# Shaping an antibody against a Lacal_2735 family protein

The binder, an antibody Fv, covered two helical stretches of a Lacal_2735 family protein and the short loop between them. This surface offered neighbouring aromatic rings amid many charged side chains.

Target sequence: MTNRQFFDRVVQLRRFQKEYFATRSRESLQQAKALEKEIDDEIARVQKILASREQQQPPNLFNQ

Starting design: VH: EVQLVQSGAEVKKPGSSVKVSCKASGGSLRNYQYSWVRQAPGQGLEWMGVIVLFFDILNYAQKFQGRVTITADESTSTAYMELSSLRSEDTAVYYCARRNISLNAPDNPAYWGQGTLVTVSS VL: NFMLTQPHSVSESPGKTVTISCTRSSGSIFLNVVQWYQQRPGSAPTTVIYDDDERPSGVPDRFSGSIDSSSNSASLTISGLKTEDEADYYCQSADYDLRTGVFGGGTKLTVL

This is the structural model for those sequences.
Amino acid sequence: MTNRQFFDRVVQLRRFQKEYFATRSRESLQQAKALEKEIDDEIARVQKILASREQQQPPNLFNQ
Amino acid sequence: EVQLVQSGAEVKKPGSSVKVSCKASGGSLRNYQYSWVRQAPGQGLEWMGVIVLFFDILNYAQKFQGRVTITADESTSTAYMELSSLRSEDTAVYYCARRNISLNAPDNPAYWGQGTLVTVSS
Amino acid sequence: NFMLTQPHSVSESPGKTVTISCTRSSGSIFLNVVQWYQQRPGSAPTTVIYDDDERPSGVPDRFSGSIDSSSNSASLTISGLKTEDEADYYCQSADYDLRTGVFGGGTKLTVL
Repeated sequence: MTNRQFFDRVVQLRRFQKEYFATRSRESLQQAKALEKEIDDEIARVQKILASREQQQPPNLFNQ
Repeated sequence: EVQLVQSGAEVKKPGSSVKVSCKASGGSLRNYQYSWVRQAPGQGLEWMGVIVLFFDILNYAQKFQGRVTITADESTSTAYMELSSLRSEDTAVYYCARRNISLNAPDNPAYWGQGTLVTVSS
Repeated sequence: NFMLTQPHSVSESPGKTVTISCTRSSGSIFLNVVQWYQQRPGSAPTTVIYDDDERPSGVPDRFSGSIDSSSNSASLTISGLKTEDEADYYCQSADYDLRTGVFGGGTKLTVL
């Protein structure tokens, strides 16, 4: 997912969450839950990448 | 672990106002929906209104429009409901209830305060 | 505006199953999600089902919620009834256009 795509998903999530709490519509609940899951999956994917990069980073001269 | 603690019972005269507080022991007010519900003696639950600070939502039941004011103070983690122009029919237990705005949280019911008895009598 | 109609009372024997209905008078029951609350005498309500069929932590799995479009109603089903289940039960939905909550009239459950 690109940075722009992620931003757009967050905007949509907040729109559907607001609609759900305003109206309790079942449609907005389903849309918000789907977006929450999509965003959570992307966060988990990126966190695994960042953890892998941190493990592969060599010690700097000040840690020797 | 989360407790909603409401202010104590009040006795009010007709024509006066009452302001009931609802204080949470944890979490930012912005992360929660706060609802106000009342129950007259021997009667069912009656929805009064809702506030959601994060979404700038504030809605009142039509029956209470013009008499009810729902507010929140983030600095004290306290929600408030004020009902004005009190009548004997407003004698009831007043409840606050809150729910997290995160919809995929695995455990997201409304949690209720203990209730506040407001008695309106001359 | 619409009403949510519940039976005034229901009763059943320990170990049996009871279903409490919540019928919407106008508009579709599918428009807005349904919550269910239990209230024991002298106590505040507690949530037993939220968002149609979700069960909070600490609520036994013998409590379940469902929606039926053909009868335009929601149902709370309690299996394996215990005497501790004696309480008043309220359904709640919402009015989409007014953006307000709506409670059913409540049902007194007696376990004989």

All structures and outcomes here came from computed predictions, and no affinity was measured. Binder residues are marked heavy or light and numbered sequentially along each chain; unmarked residues are the target's. The parent sequence means the best design up to that point.

## 1. Heavy Q33E/L103I

Heavy Q33 touched F21 and hydrogen-bonded to R24, while heavy L103 lay against Y20, F21 and L29. Judged against the parent sequence, the changes improved predicted binding and were kept. Heavy E33 formed a salt bridge with R24, and heavy I103 additionally reached Q17 and K33. Charge pairing plausibly helped, though neither change was tested alone.

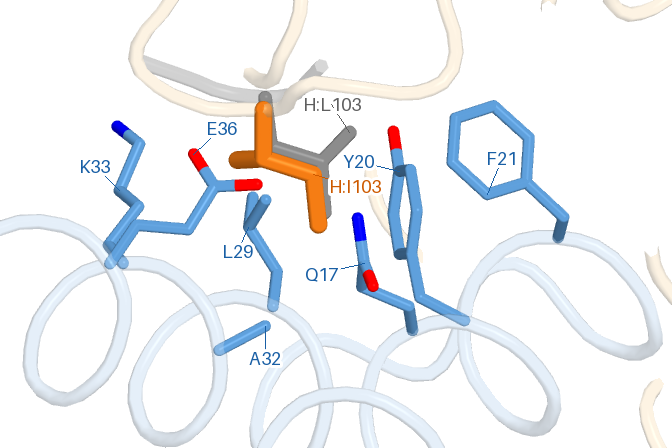
Heavy L103I near Y20, F21 and L29, with the old side chain gray, the new one orange and target residues blue. Dashes in these pictures mark polar contacts in a single prediction; only those that persist from model to model count as bonds in the text.

## 2. Heavy N104E and light D52Y

Heavy N104 hydrogen-bonded to the K33 backbone and contacted E36; light D52 paired with R26. This mutant was predicted to bind far less avidly than the parent sequence. It could not be placed reliably, so losing the R26 salt bridge and putting an acid beside E36 were only possible causes.

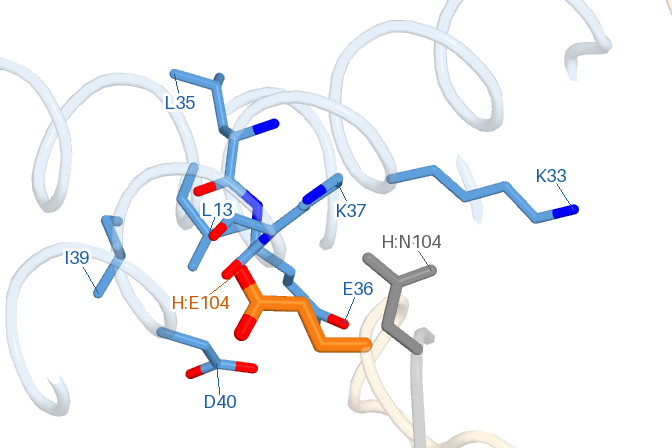
Heavy N104E overlaid on the earlier pose, near K33, E36 and D40.

## 3. Heavy F55Y and light N32L

Heavy F55 rested against R14, Q17 and K18, while light N32 hydrogen-bonded to the T23 backbone. With these changes, the modelled binder held the target far less firmly. No dependable arrangement emerged. Leucine's inability to form side-chain hydrogen bonds may have mattered, as may tyrosine's added hydroxyl.

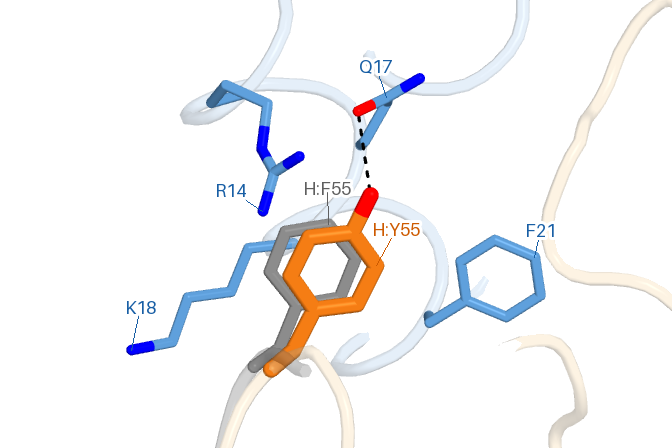
Heavy F55Y beside R14, Q17, K18 and F21.

## 4. Heavy I101L and light N32Q

Heavy I101 contacted Q17 and F21, and light N32 bonded to T23 and R26. The mutant was expected to surpass the parent sequence in binding, and replaced it. Heavy L101 kept the same partners, while light Q32 exchanged the T23 bond for packing against R24. Heavy R99 also settled against Y20, suggesting a closer overall fit.

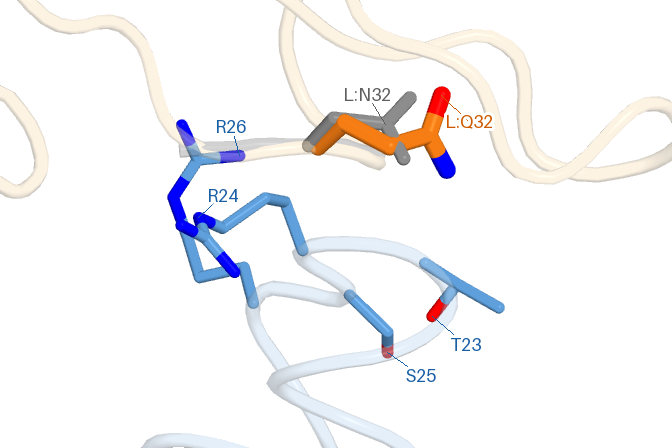
Light N32Q beside T23, R24, S25 and R26.

## 5. Heavy F55I and light V33T

Heavy F55 spanned R14, Q17 and K18; light V33 nestled among Y20, R24 and R26. Relative to the parent sequence, the changes greatly diminished predicted binding. Heavy I55 retained only K18, and light T33 hydrogen-bonded to Y20 but lost its packing against R24. The new bond apparently could not repay the lost packing.

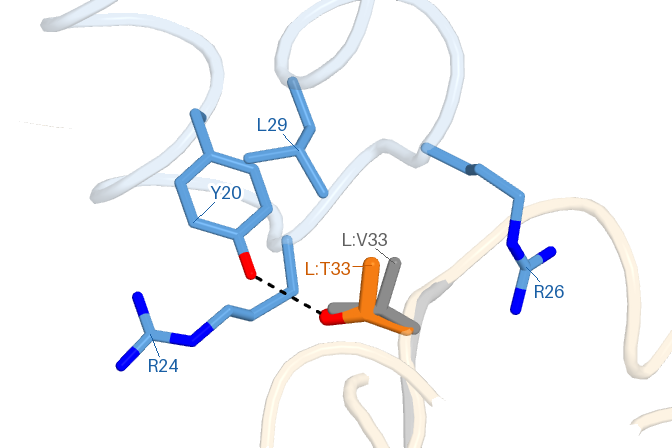
Light V33T among Y20, R24, R26 and L29.

## 6. Heavy L101F and light V33W

Heavy L101 leaned on F21, and light V33 on Y20, R24 and R26. The mutant was computed to bind much less avidly than the parent sequence. Its placement was uncertain, but either larger ring could have crowded a site fitted to a smaller side chain.

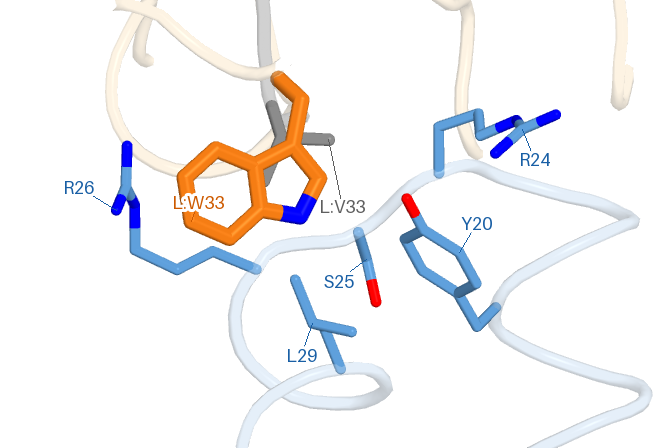
Light V33W near Y20, R24 and R26.

## 7. Heavy L101I and light A94Y

Heavy L101 contacted Q17 and F21, while light A94 touched R24. With these changes, the binder held the target less firmly in the prediction. The restored heavy I101 kept both partners and light Y94 added T23, so the contacts did not explain the decline.

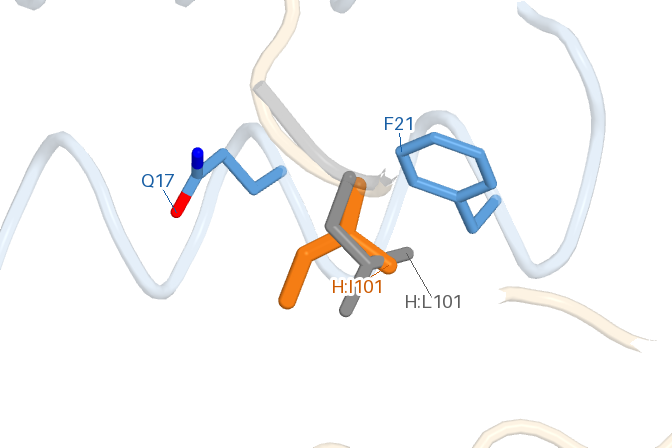
Heavy L101I beside Q17 and F21.

## 8. Heavy S102R/I103L

Heavy S102 only grazed Q17 and E36, whereas heavy I103 lay against Q17, Y20, F21, L29 and K33. The mutant was expected to outdo the parent sequence in binding, and both changes were carried forward. Heavy R102 formed a salt bridge with D40, while the restored heavy L103 gave up Q17 and K33. Arginine's long reach to an acid was the likelier benefit, although it was not isolated.

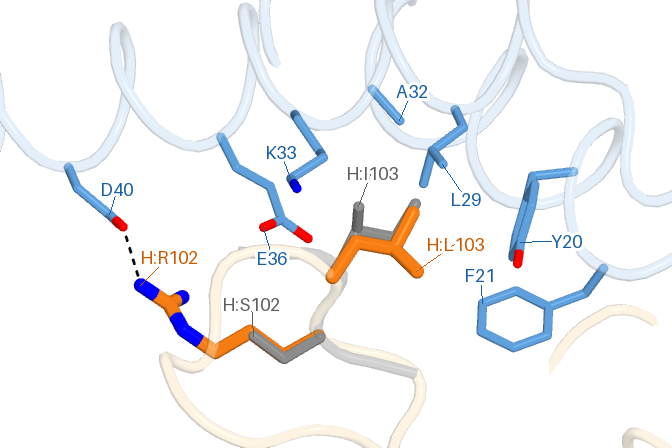
Heavy S102R/I103L with Y20, F21, L29, E36 and D40.

## 9. Light F30V/D51E

Light F30 lay against R26, and light D51 hydrogen-bonded to Y20. Compared with the parent sequence, the changes left predicted binding about the same and were not kept. Light V30 retained only its backbone bond to R26, while light E51 traded Y20 for a salt bridge with K33. Gains and losses may have cancelled.

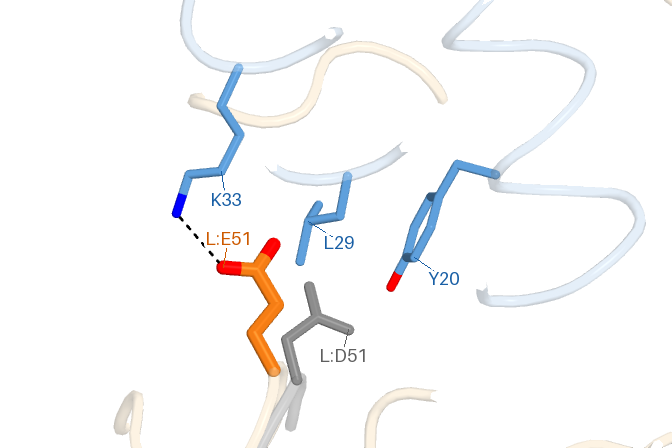
Light D51E near Y20, L29 and K33.

## 10. Heavy F55L and light A94V

Heavy F55 covered R14, Q17 and K18, and light A94 met R24. The mutant was predicted to bind much like the parent sequence, which stayed in place. Heavy L55 contacted Q17 and F21, and light V94 added T23. Fresh nonpolar contact perhaps compensated for the missing ring.

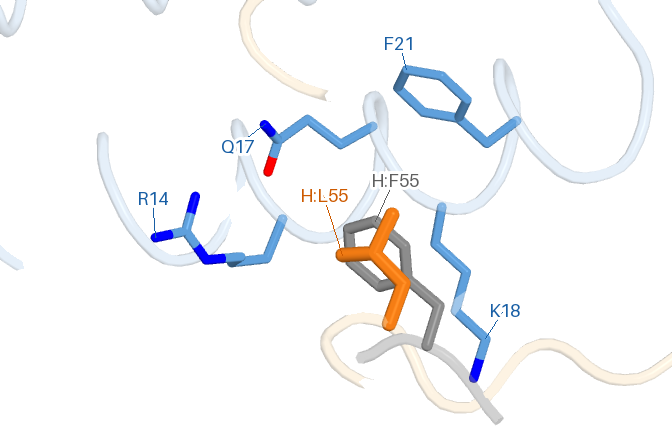
Heavy F55L beside R14, Q17, K18 and F21.

## 11. Heavy I57W and light D52Y

Heavy I57 sat against F21 and A22, while light D52 paired with R26. With these changes, the modelled binder held the target much less firmly. No reliable complex emerged, as in mutant 2, which shared light D52Y. That cast suspicion on losing the acid, though tryptophan's bulk may also have hurt.

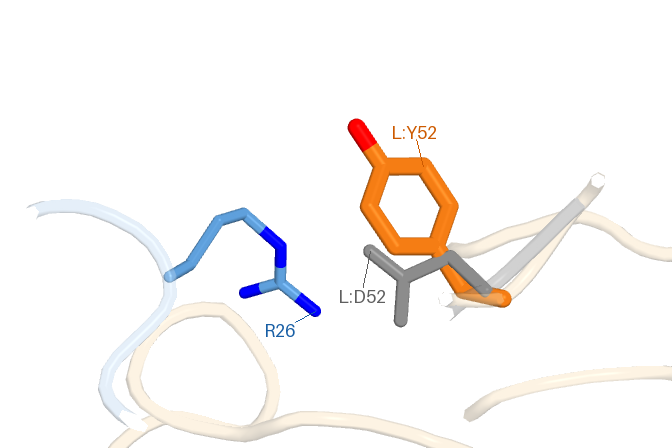
Light D52Y overlaid on the earlier pose, beside R26.

## 12. Heavy N100S/L103K

Heavy N100 merely brushed F21, whereas heavy L103 fitted against Y20, F21 and L29. The mutant was expected to fall far short of the parent sequence in binding. Heavy S100 remained marginal, but heavy K103 turned to E36 and D40, and heavy R102 lost its salt bridge. Lysine probably both vacated a hydrophobic patch and competed for D40.

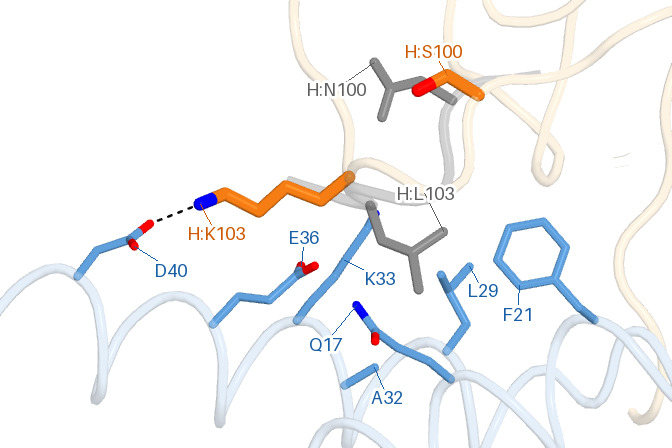
Heavy N100S/L103K with F21, L29, E36 and D40.

## 13. Light I29L/L31D

Light I29 scarcely reached R26, and light L31 bonded to it backbone to backbone. Judged against the parent sequence, the changes made no clear difference to predicted binding and were set aside. Both contacts persisted, presumably because neither depended much on the side chain.

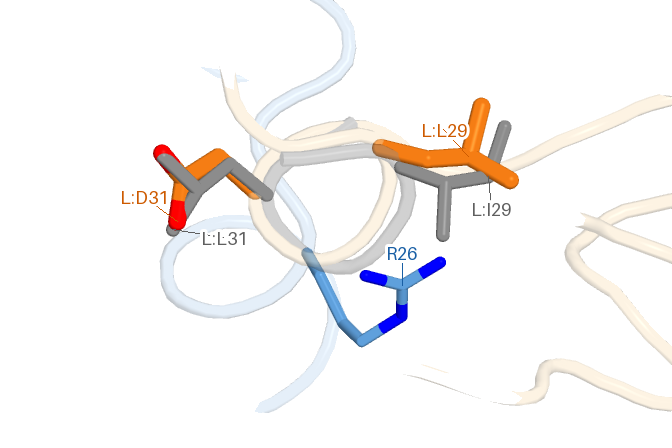
Light I29L/L31D beside R26.

## 14. Heavy E33L/R102Y

Heavy E33 and heavy R102 formed salt bridges with R24 and D40, respectively. The mutant was predicted to bind far less avidly than the parent sequence. Its contacts could not be assigned reliably, but removing both charge pairs was a plausible cause.

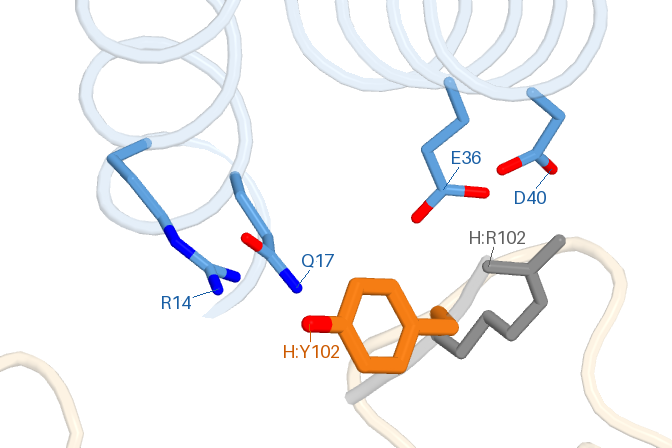
Heavy R102Y overlaid on the earlier pose, near Q17, E36 and D40.

## 15. Light L31S/R99L

Light L31 held R26 through its backbone, while light R99 touched A22 and T23. With these changes, the modelled binder held the target about as firmly, and the parent sequence stood. Light S31 preserved the backbone bond, light L99 made only faint contact, and light Y96 lost its bond to E19. Those weakened contacts seemed to contribute little.

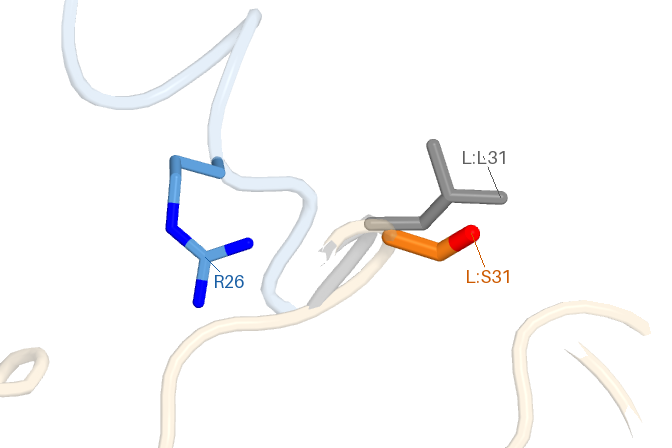
Light L31S beside R26.

## 16. Heavy F54R/L101M

Heavy F54 rested on R14; heavy L101 touched F21 and bonded through its backbone to Q17. The mutant was expected to fall short of the parent sequence in binding. Heavy R54 brought positive charge close to R14, and heavy M101 lost the Q17 bond. Either repulsion or the missing bond could have been responsible.

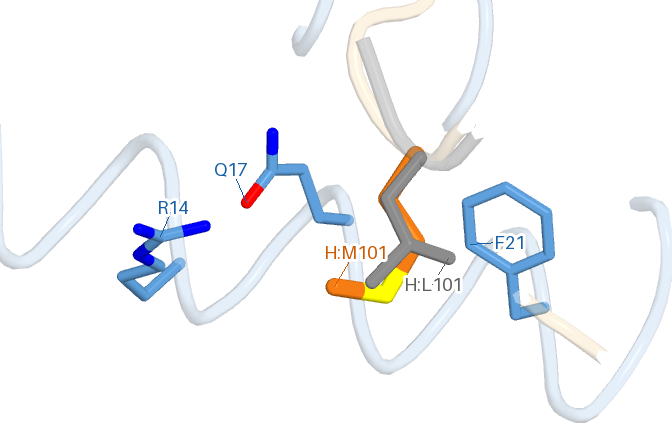
Heavy L101M near R14, Q17 and F21.

## 17. Heavy F55E/N100Y

Heavy F55 lay across R14, Q17 and K18, while heavy N100 skimmed F21. Relative to the parent sequence, the changes diminished predicted binding. Heavy E55 paired with R14 and touched F21, but heavy Y100 found no steady partner. Heavy E33, heavy F54 and heavy I57 each lost packing, which likely outweighed the new salt bridge.

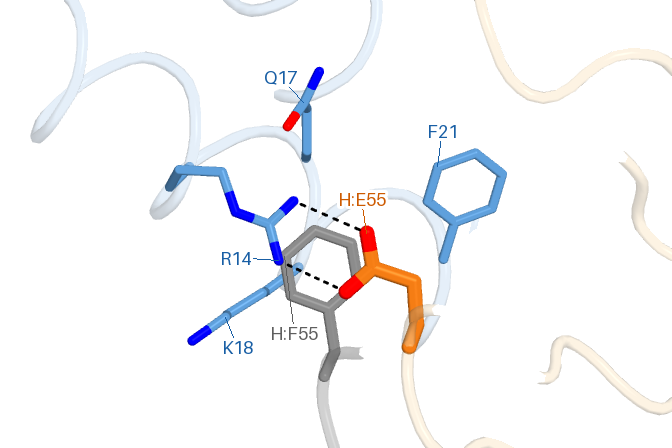
Heavy F55E beside R14, Q17, K18 and F21.

## The resulting design and the target's preferences

Mutant 8 was the best overall, carrying heavy Q33E/I101L/S102R and light N32Q. Its predicted binding was far better than the starting design's, with moderate confidence in the modelled interface.

Final sequence: VH: EVQLVQSGAEVKKPGSSVKVSCKASGGSLRNYEYSWVRQAPGQGLEWMGVIVLFFDILNYAQKFQGRVTITADESTSTAYMELSSLRSEDTAVYYCARRNLRLNAPDNPAYWGQGTLVTVSS VL: NFMLTQPHSVSESPGKTVTISCTRSSGSIFLQVVQWYQQRPGSAPTTVIYDDDERPSGVPDRFSGSIDSSSNSASLTISGLKTEDEADYYCQSADYDLRTGVFGGGTKLTVL

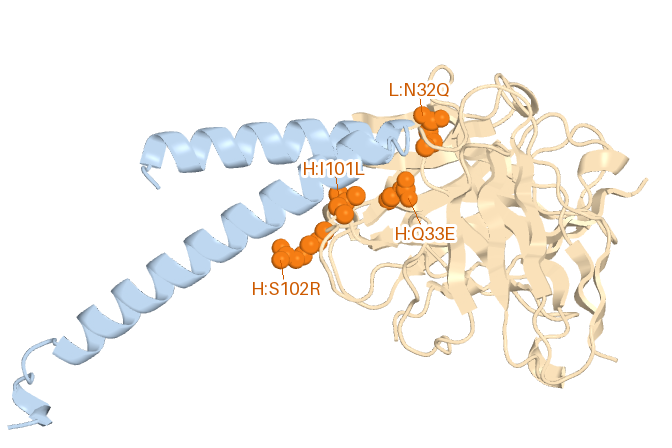
The final complex, with the target pale blue, the binder pale orange and side chains differing from the start as orange spheres.

The predictions favored a hydrophobic centre over Y20, F21 and L29, made of leucines at heavy 101 and 103, isoleucine at heavy 57 and valine at light 33. Around it they favored complementary charges: acids at heavy 33 and light 52 for R24 and R26, and arginine at heavy 102 for D40. Glutamine suited light 32, and phenylalanines suited heavy 54 and 55, although leucine was tolerated at the latter. Light 31, which bonded through its backbone, accepted varied side chains.

The predictions disfavored mutants that put bulky rings or lysine in the centre, removed those salt bridges, or set positive charge beside R14. Because every mutant carried two changes, these preferences for single positions remained inferences.